Side-chain requirements for a minibinder against an FKBP-type isomerase N-terminal domain

The target is a gammaproteobacterial protein containing the N-terminal domain of an FKBP-type peptidyl-prolyl cis-trans isomerase. Its sequence, which may cover only one domain, is: MSELNLSTDEARVSYGVGRQLGDQLRANPVPGMSLDAVLAGLSDAFAGVDSRVPAEQLSASFQVIRQRMQAEAQAKAEAAAAEGEAYLVENAKREGVTVLPSGL

The starting design, an 87-residue minibinder, is: SSLLEEAKKEFDQKDLKNPKKELKEIQKKYKENKKKGVKGADKLYSNQVLLLKMEVAVMFRAFVKKKYGSSVVVSDSEIEELLKLLN

This is the structural model for those sequences.
């Protein structure tokens, strides 16, 4: 945006709309989100241009991303459980309690 | 209004079955995550629902455009009415 003029009410409101959208995206992070792709979709939709991506492919990609978000949350929960278990083992050693290393 | 009501009925029958199932799955996983004390469960749930609603809105607008052309405008209130069908 090399020649952006924000001196009119219309331009400032337009910029404010853009700020609101950006704040929403930042508050609701999506893994690997491309700002360039978001801006292209915004521009195309605003101009009424046909979608560059078939609707069925868009739907499939939304589903993949939701699945990845769930998988990442599960992996983090499993890692946190494993970390807490390791802490308990170390604390038991400090207090003179032996924990067998053969299990989880 | 009559055109969009018919479009919503057709879209509901053809294209909302899977999103409805996915919403139930998101809700089930949210309950499991809350029960397990998963950090960030509320935010994950809201993000998941937001993305699903965006997907459905994009699909419906594409459906209306394909069926009736660019002359039929889908308002935000019509999208809100459509999204109520997910519940």
């Amino acid at each position: 945006m090399s020649e952006l003029n924000l001196s009119t009410d219309e331009a400032r409101v337009s910029y404010g709309v853009g700020r609101q959208l950006g704040d929403q995206l930042r508050a609701n992070p999506v893994p690997g989100m491309s700002l360039d792709a978001v801006l292209a979709g915004l521009s195309d939709a605003f101009a009424g241009v046909d979608s560059r991506v078939p609707a069925e492919q868009l739907s499939a990609s939304f589903q993949v991303i939701r699945q990845r978000m769930q998988a990442e949350a599960q992996a983090k929960a499993e890692a946190a459980a494993a970390e807490g278990e390791a802490y308990l083992v170390e604390n038991a050693k400090r207090e003179g309690v032996t924990v067998l290393p053969s299990g989880l | 209004s009559s055109l969009l009501e018919e479009a919503k009925k057709e879209f509901d029958q053809k294209d909302l079955k899977n999103p409805k199932k996915e919403l139930k799955e998101i809700q089930k996983k949210y309950k499991e995550n809350k029960k397990k004390g998963v950090k960030g469960a509320d935010k994950l749930y809201s993000n998941q629902v937001l993305l699903l609603k965006m997907e459905v809105a994009v699909m419906f607008r594409a459906f209306v455009k394909k069926k009736y052309g660019s002359s039929v405008v889908v308002s935000d209130s019509e999208i809100e009415e459509l999204l109520k069908l997910l519940n």

The site lies along a target helix presenting Ser59, Phe62, Gln63, Arg66, Met69 and Gln70, together with the nearby stretch from Ala27 to Val30. The binder meets it mainly through its second helix, with support from its first. All structures and binding outcomes here are predictions, with no experimental measurement behind them. Each variant mutates the binder and is compared with the current lead, the best design up to that point.

1. M54V and E55Y alter the binder's second helix, where Met54 rests on target Phe62, and Glu55 packs on Ser59 and Phe62, hydrogen-bonds to Ser59 and Gln63, and forms a salt bridge with Arg66. Versus the starting design, the variant is predicted to bind far worse. No reliable binding arrangement emerges. Tyrosine lacks glutamate's charge and valine lacks methionine's reach, so either could be responsible.

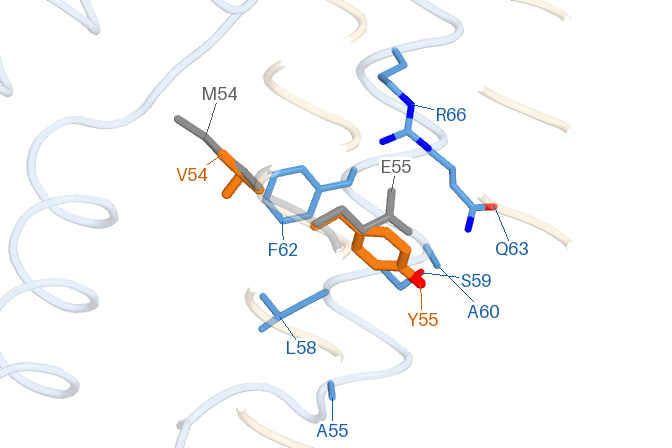
M54V and E55Y, laid onto the earlier design's pose near target Ser59, Phe62, Gln63 and Arg66, with old side chains gray, new ones orange and target residues blue. Throughout, dashed lines are the polar contacts of just the one model drawn; some don't hold up in repeat predictions, and the text doesn't count them.

2. K43E and L51I replace Lys43, which hydrogen-bonds to the backbone of target Ala27, and Leu51, which nestles among target Val30, Phe62, Arg66 and Met69. The predicted outcome is a loss of binding. Glu43 finds no lasting partner, and Ile51 keeps only Val30 and Met69. Glutamate cannot donate lysine's hydrogen bond, while isoleucine, branching closer to the backbone, probably fits the hydrophobic patch less well.

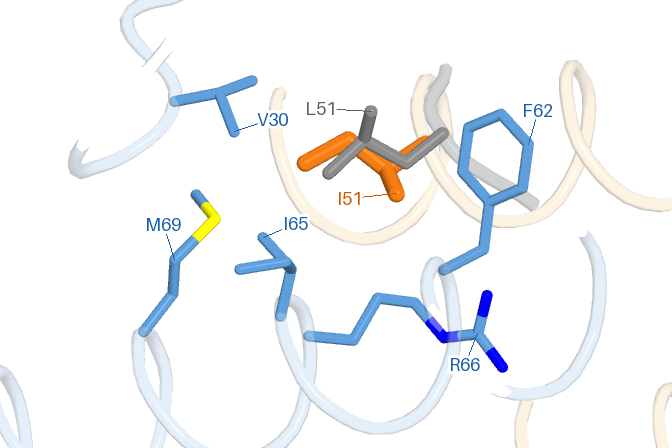
L51I beside target Val30, Phe62, Arg66 and Met69.

3. V38H and L50F change Val38, a loop residue grazing target Ala77, and Leu50, which lies against target Asn28. Introduced together, they are a predicted improvement for binding. His38 settles onto Ala77, and Phe50 spans Gln24 as well as Asn28. Both rings plausibly cover more surface at the edges of the site, though their contributions cannot be separated. This variant becomes the current lead.

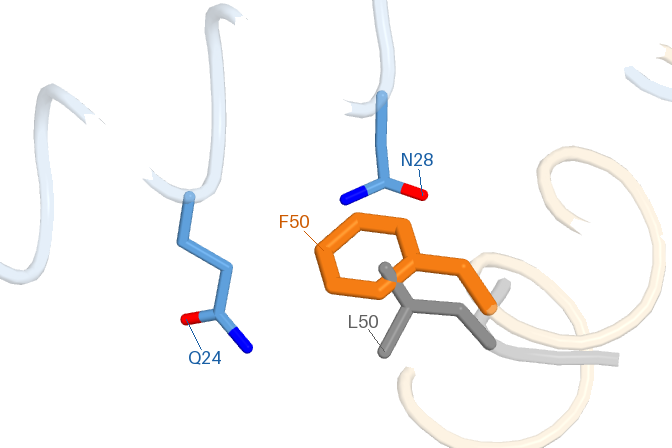
L50F beside target Gln24 and Asn28.

4. L51I and L52P affect Leu51, in its hydrophobic patch, and Leu52, which leans on target Arg66. Under these mutations, the modelled affinity moves sharply downward. Ile51 trades target Phe62 for Ile65, and although Pro52 still touches Arg66, the binder shifts and loses its hold on Gln70 and Ala77. Proline probably distorts the helix, compounding any poor fit of isoleucine.

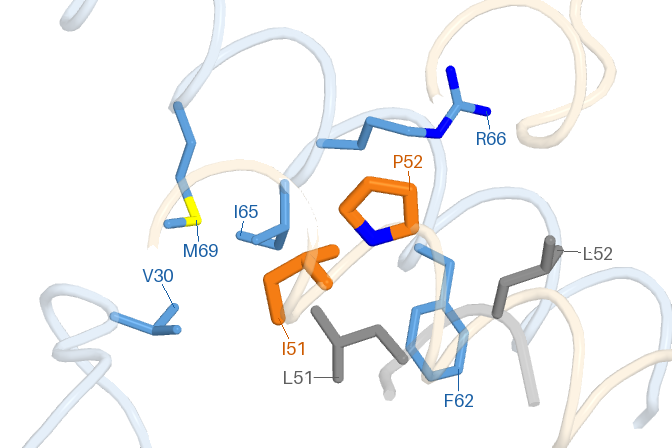
L51I and L52P beside target Val30, Phe62, Ile65, Arg66 and Met69.

5. E22L and E55R replace the glutamates, one on each of the first two helices, that form salt bridges with target Arg66. Predicted affinity is greatly decreased relative to the current lead. Leu22 only brushes the target, and Arg55 retains hydrogen bonds to Ser59 and Gln63, but neither bridge survives. Those hydrogen bonds appear insufficient when Arg66 loses its acidic partners and faces another positive charge.

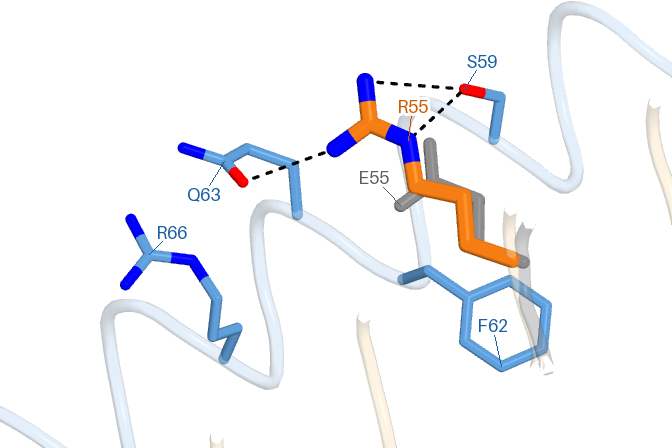
E55R beside target Ser59, Phe62, Gln63 and Arg66.

6. L44A and E55R change Leu44, now resting on target Gln70 and Ala73, and Glu55, the partner of target Ser59, Gln63 and Arg66. Versus the current lead, this variant is expected to bind much worse. The model cannot place it with confidence. Binder Glu22 remains, yet does not rescue what is probably a combination of charge repulsion and lost packing.

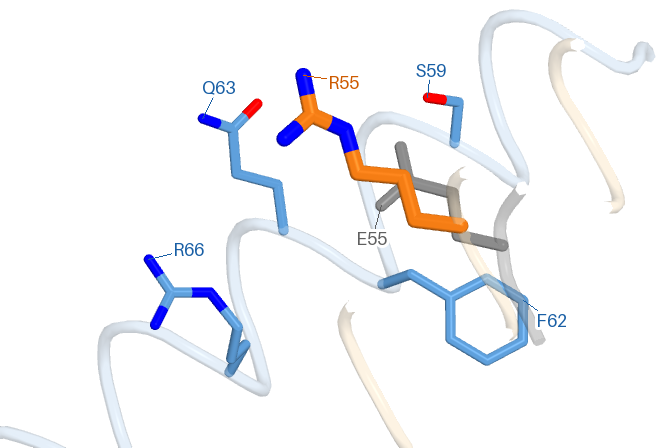
E55R with target Ser59, Phe62, Gln63 and Arg66.

7. E22S and E55K again substitute both glutamates paired with target Arg66. The computed outcome is a large loss of binding. Ser22 scarcely reaches the target, and Lys55 packs on Ser59 and Phe62 without the former hydrogen bonds or salt bridge. New hydrogen bonds from binder Ser46 and Gln48 do not compensate, again suggesting that Arg66 needs negative charge opposite it.

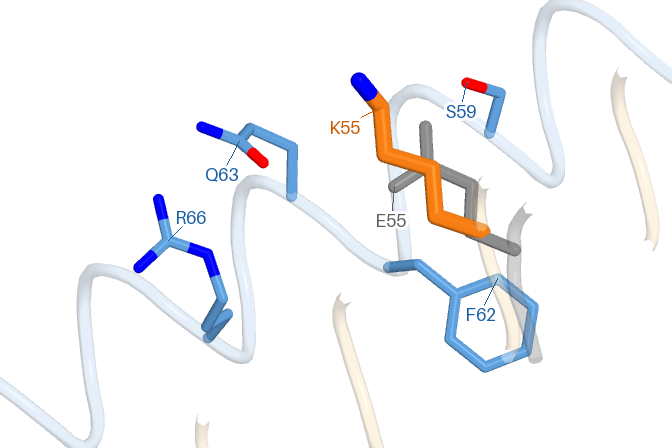
E55K beside target Ser59, Phe62, Gln63 and Arg66.

8. E22L and L51D alter Glu22, bridged to target Arg66, and Leu51, seated among target Val30, Phe62, Arg66 and Met69. In this binder, the pair is a severe setback for predicted binding. No dependable complex is obtained. Besides the lost bridge, a likely cost is burying aspartate against nonpolar side chains, even with an arginine nearby.

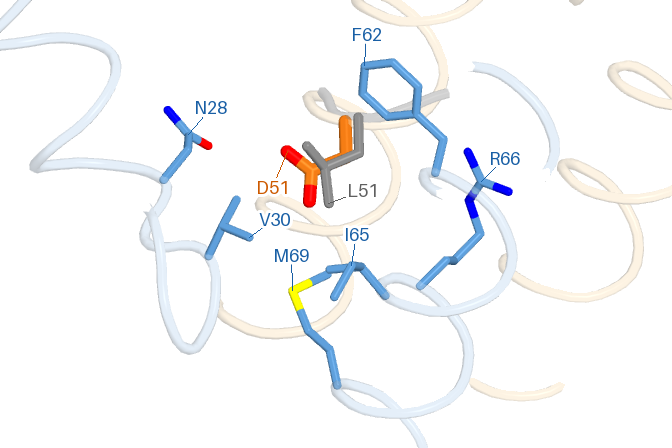
L51D with target Val30, Phe62, Arg66 and Met69.

9. N33F and H38Y replace Asn33, a first-helix residue that just reaches target Gln74, and His38, which rests on target Ala77. Under these mutations, the predicted affinity moves upward. Phe33 lies across Ala73, Gln74 and Ala77, while Tyr38 covers Ala73 and Ala77. The small alanines probably leave a flat surface well suited to aromatic rings. Both mutations are carried into the new lead.

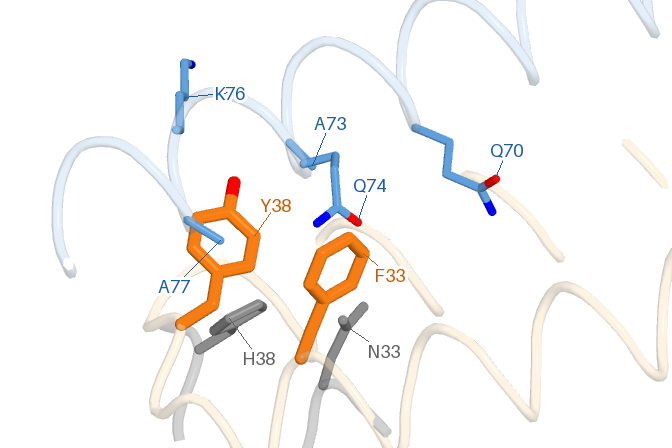
N33F and H38Y beside target Ala73, Gln74 and Ala77.

10. L44K and N47L change Leu44, now against target Met69 and Ala73, and Asn47, which packs on target Asn28 and Met69 and hydrogen-bonds to the Pro29 backbone. Computed affinity is far below that of the current lead. The binder's position becomes uncertain. The variant puts a charge at a nonpolar contact and removes a hydrogen-bonding amide, and either may explain the loss.

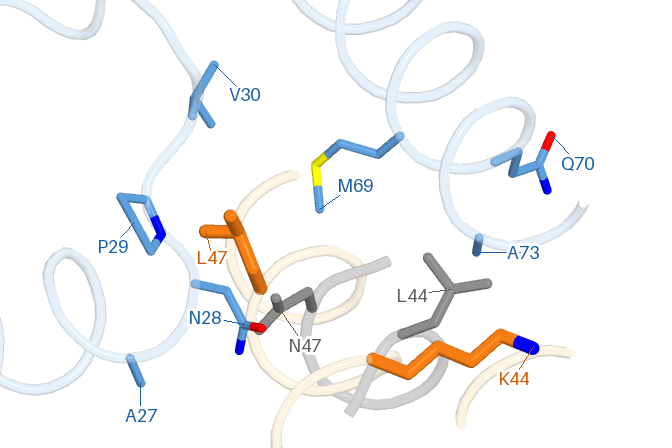
L44K and N47L with target Asn28, Pro29, Met69 and Ala73.

11. E55W and V58I replace Glu55, with its polar links to target Ser59, Gln63 and Arg66, and Val58, at the fringe of target Leu58. Versus the current lead, the variant is predicted to bind worse. Trp55 packs on Ser59, Phe62 and Gln63 and hydrogen-bonds to Ser59, while Ile58 meets Phe62, which binder Met54 no longer touches. Added bulk apparently cannot make up for the missing salt bridge.

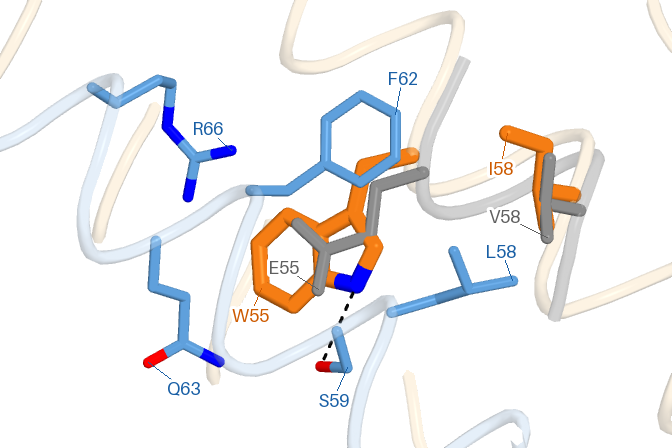
E55W and V58I beside target Leu58, Ser59, Phe62, Gln63 and Arg66.

12. F33S and E55D alter Phe33, spread over target Ala73, Gln74 and Ala77, and Glu55, which links target Ser59, Gln63 and Arg66. The expected outcome is a loss of binding. Ser33 has no persistent contact, and Asp55 keeps Ser59 and Phe62 but loses Gln63 and Arg66. Aspartate seems too short despite its matching charge, although the missing ring may also contribute.

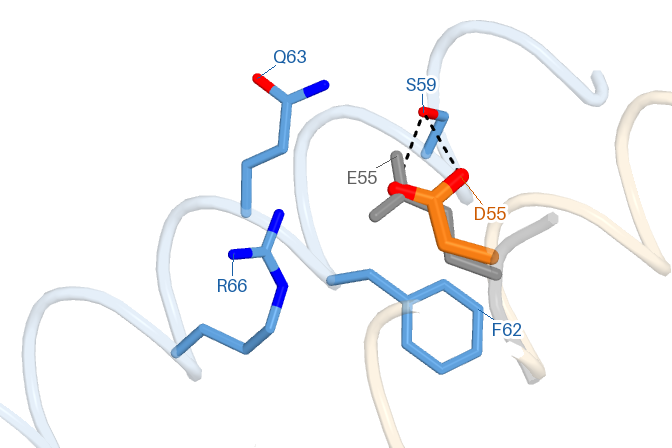
E55D beside target Ser59, Phe62, Gln63 and Arg66.

13. K29L and Y38F change Lys29, which packs on target Gln70, and Tyr38, over target Ala73 and Ala77. Together they are an essentially neutral change for predicted binding. Leu29 keeps Gln70, and Phe38 keeps both alanines while adding Lys76. This suggests that the lysine's charge and the tyrosine's hydroxyl matter little here. The current lead is retained.

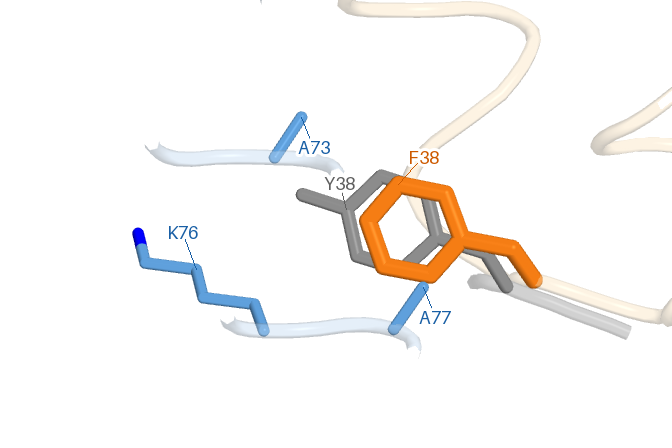
Y38F beside target Ala73, Lys76 and Ala77.

14. L52F and M54P replace Leu52, against target Arg66, and Met54, against target Phe62. Under this pair, the modelled affinity falls steeply. No credible docking is found. Proline, which cannot donate a backbone hydrogen bond, probably disrupts the main binding helix, so phenylalanine cannot be judged separately.

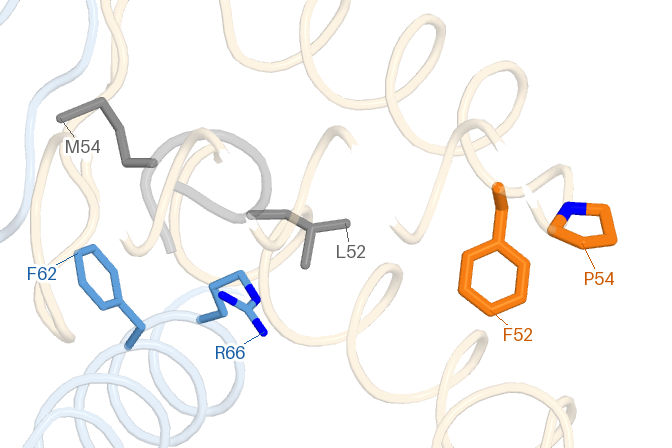
L52F and M54P, laid onto the earlier design's pose near target Phe62 and Arg66.

15. E22D and L44W alter Glu22, paired with target Arg66, and Leu44, on target Met69 and Ala73. Predicted affinity is increased relative to the current lead. Asp22 preserves the salt bridge, and Trp44 packs on Gln70 and Ala73. Elsewhere, binder Lys36 gains a salt bridge to target Glu78, and binder Glu32 hydrogen-bonds to Gln74, though it also approaches the like-charged Glu78. The broad indole and new polar links may each help. Both mutations enter the lead.

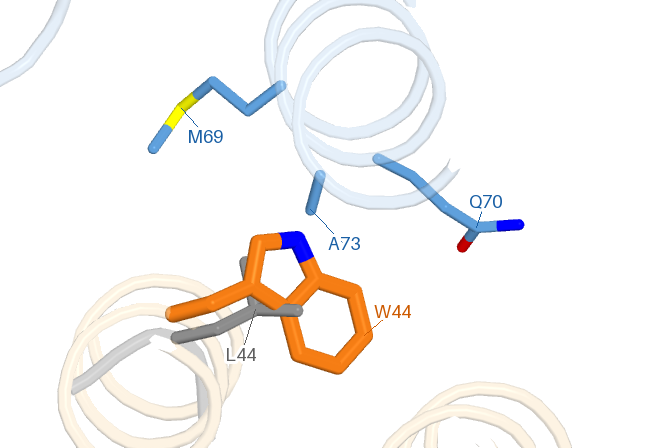
L44W beside target Met69, Gln70 and Ala73.

16. K36Y and M59L replace Lys36, which packs on target Ala77 and Ala81 and pairs with Glu78, and Met59, which touches target Ser59. Versus the current lead, the variant is predicted to bind about equally well. Tyr36 keeps the alanine packing and a backbone hydrogen bond to Ala81, and Leu59 adds target Ala55. The salt bridge disappears, but so does binder Glu32's closeness to Glu78, so the effects may cancel. Neither mutation is kept.

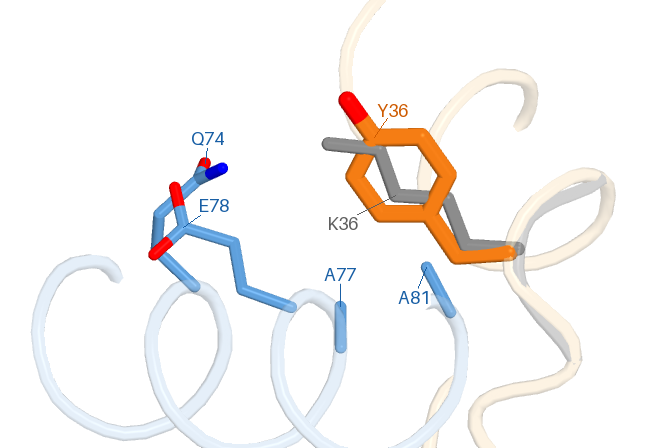
K36Y beside target Ala77, Glu78 and Ala81.

The best design is variant 15, carrying E22D, N33F, V38Y, L44W and L50F. Its interface is modelled with confidence, and it is predicted to bind far better than the starting design. Its sequence is: SSLLEEAKKEFDQKDLKNPKKDLKEIQKKYKEFKKKGYKGADKWYSNQVFLLKMEVAVMFRAFVKKKYGSSVVVSDSEIEELLKLLN

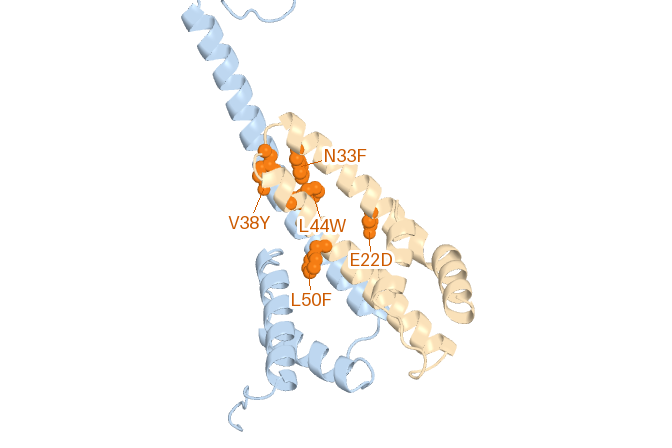
The final complex, with the target pale blue, the binder pale orange and side chains that differ from the start as orange spheres.

Because the mutations come in pairs, the preferences at individual positions remain inferences. At the centre of the interface, the predictions favor two acids facing target Arg66: aspartate or glutamate at binder position 22, and specifically glutamate at 55, long enough to engage Ser59 and Gln63 too. They also favor binder Leu51 in the patch formed by target Val30, Phe62 and Met69, supported by binder Asn47, Leu52 and Met54.

At the edges, the predictions favor aromatic side chains: binder Phe33, Trp44 and either Tyr38 or Phe38 along the target helix from Gln70 to Ala77, and Phe50 over target Gln24 and Asn28. Binder positions 29, 36 and 59 appear more tolerant. The features to avoid are positive charge at 55, loss of the acid at 22, isoleucine or aspartate at 51, alanine or lysine at 44, and proline within the second helix.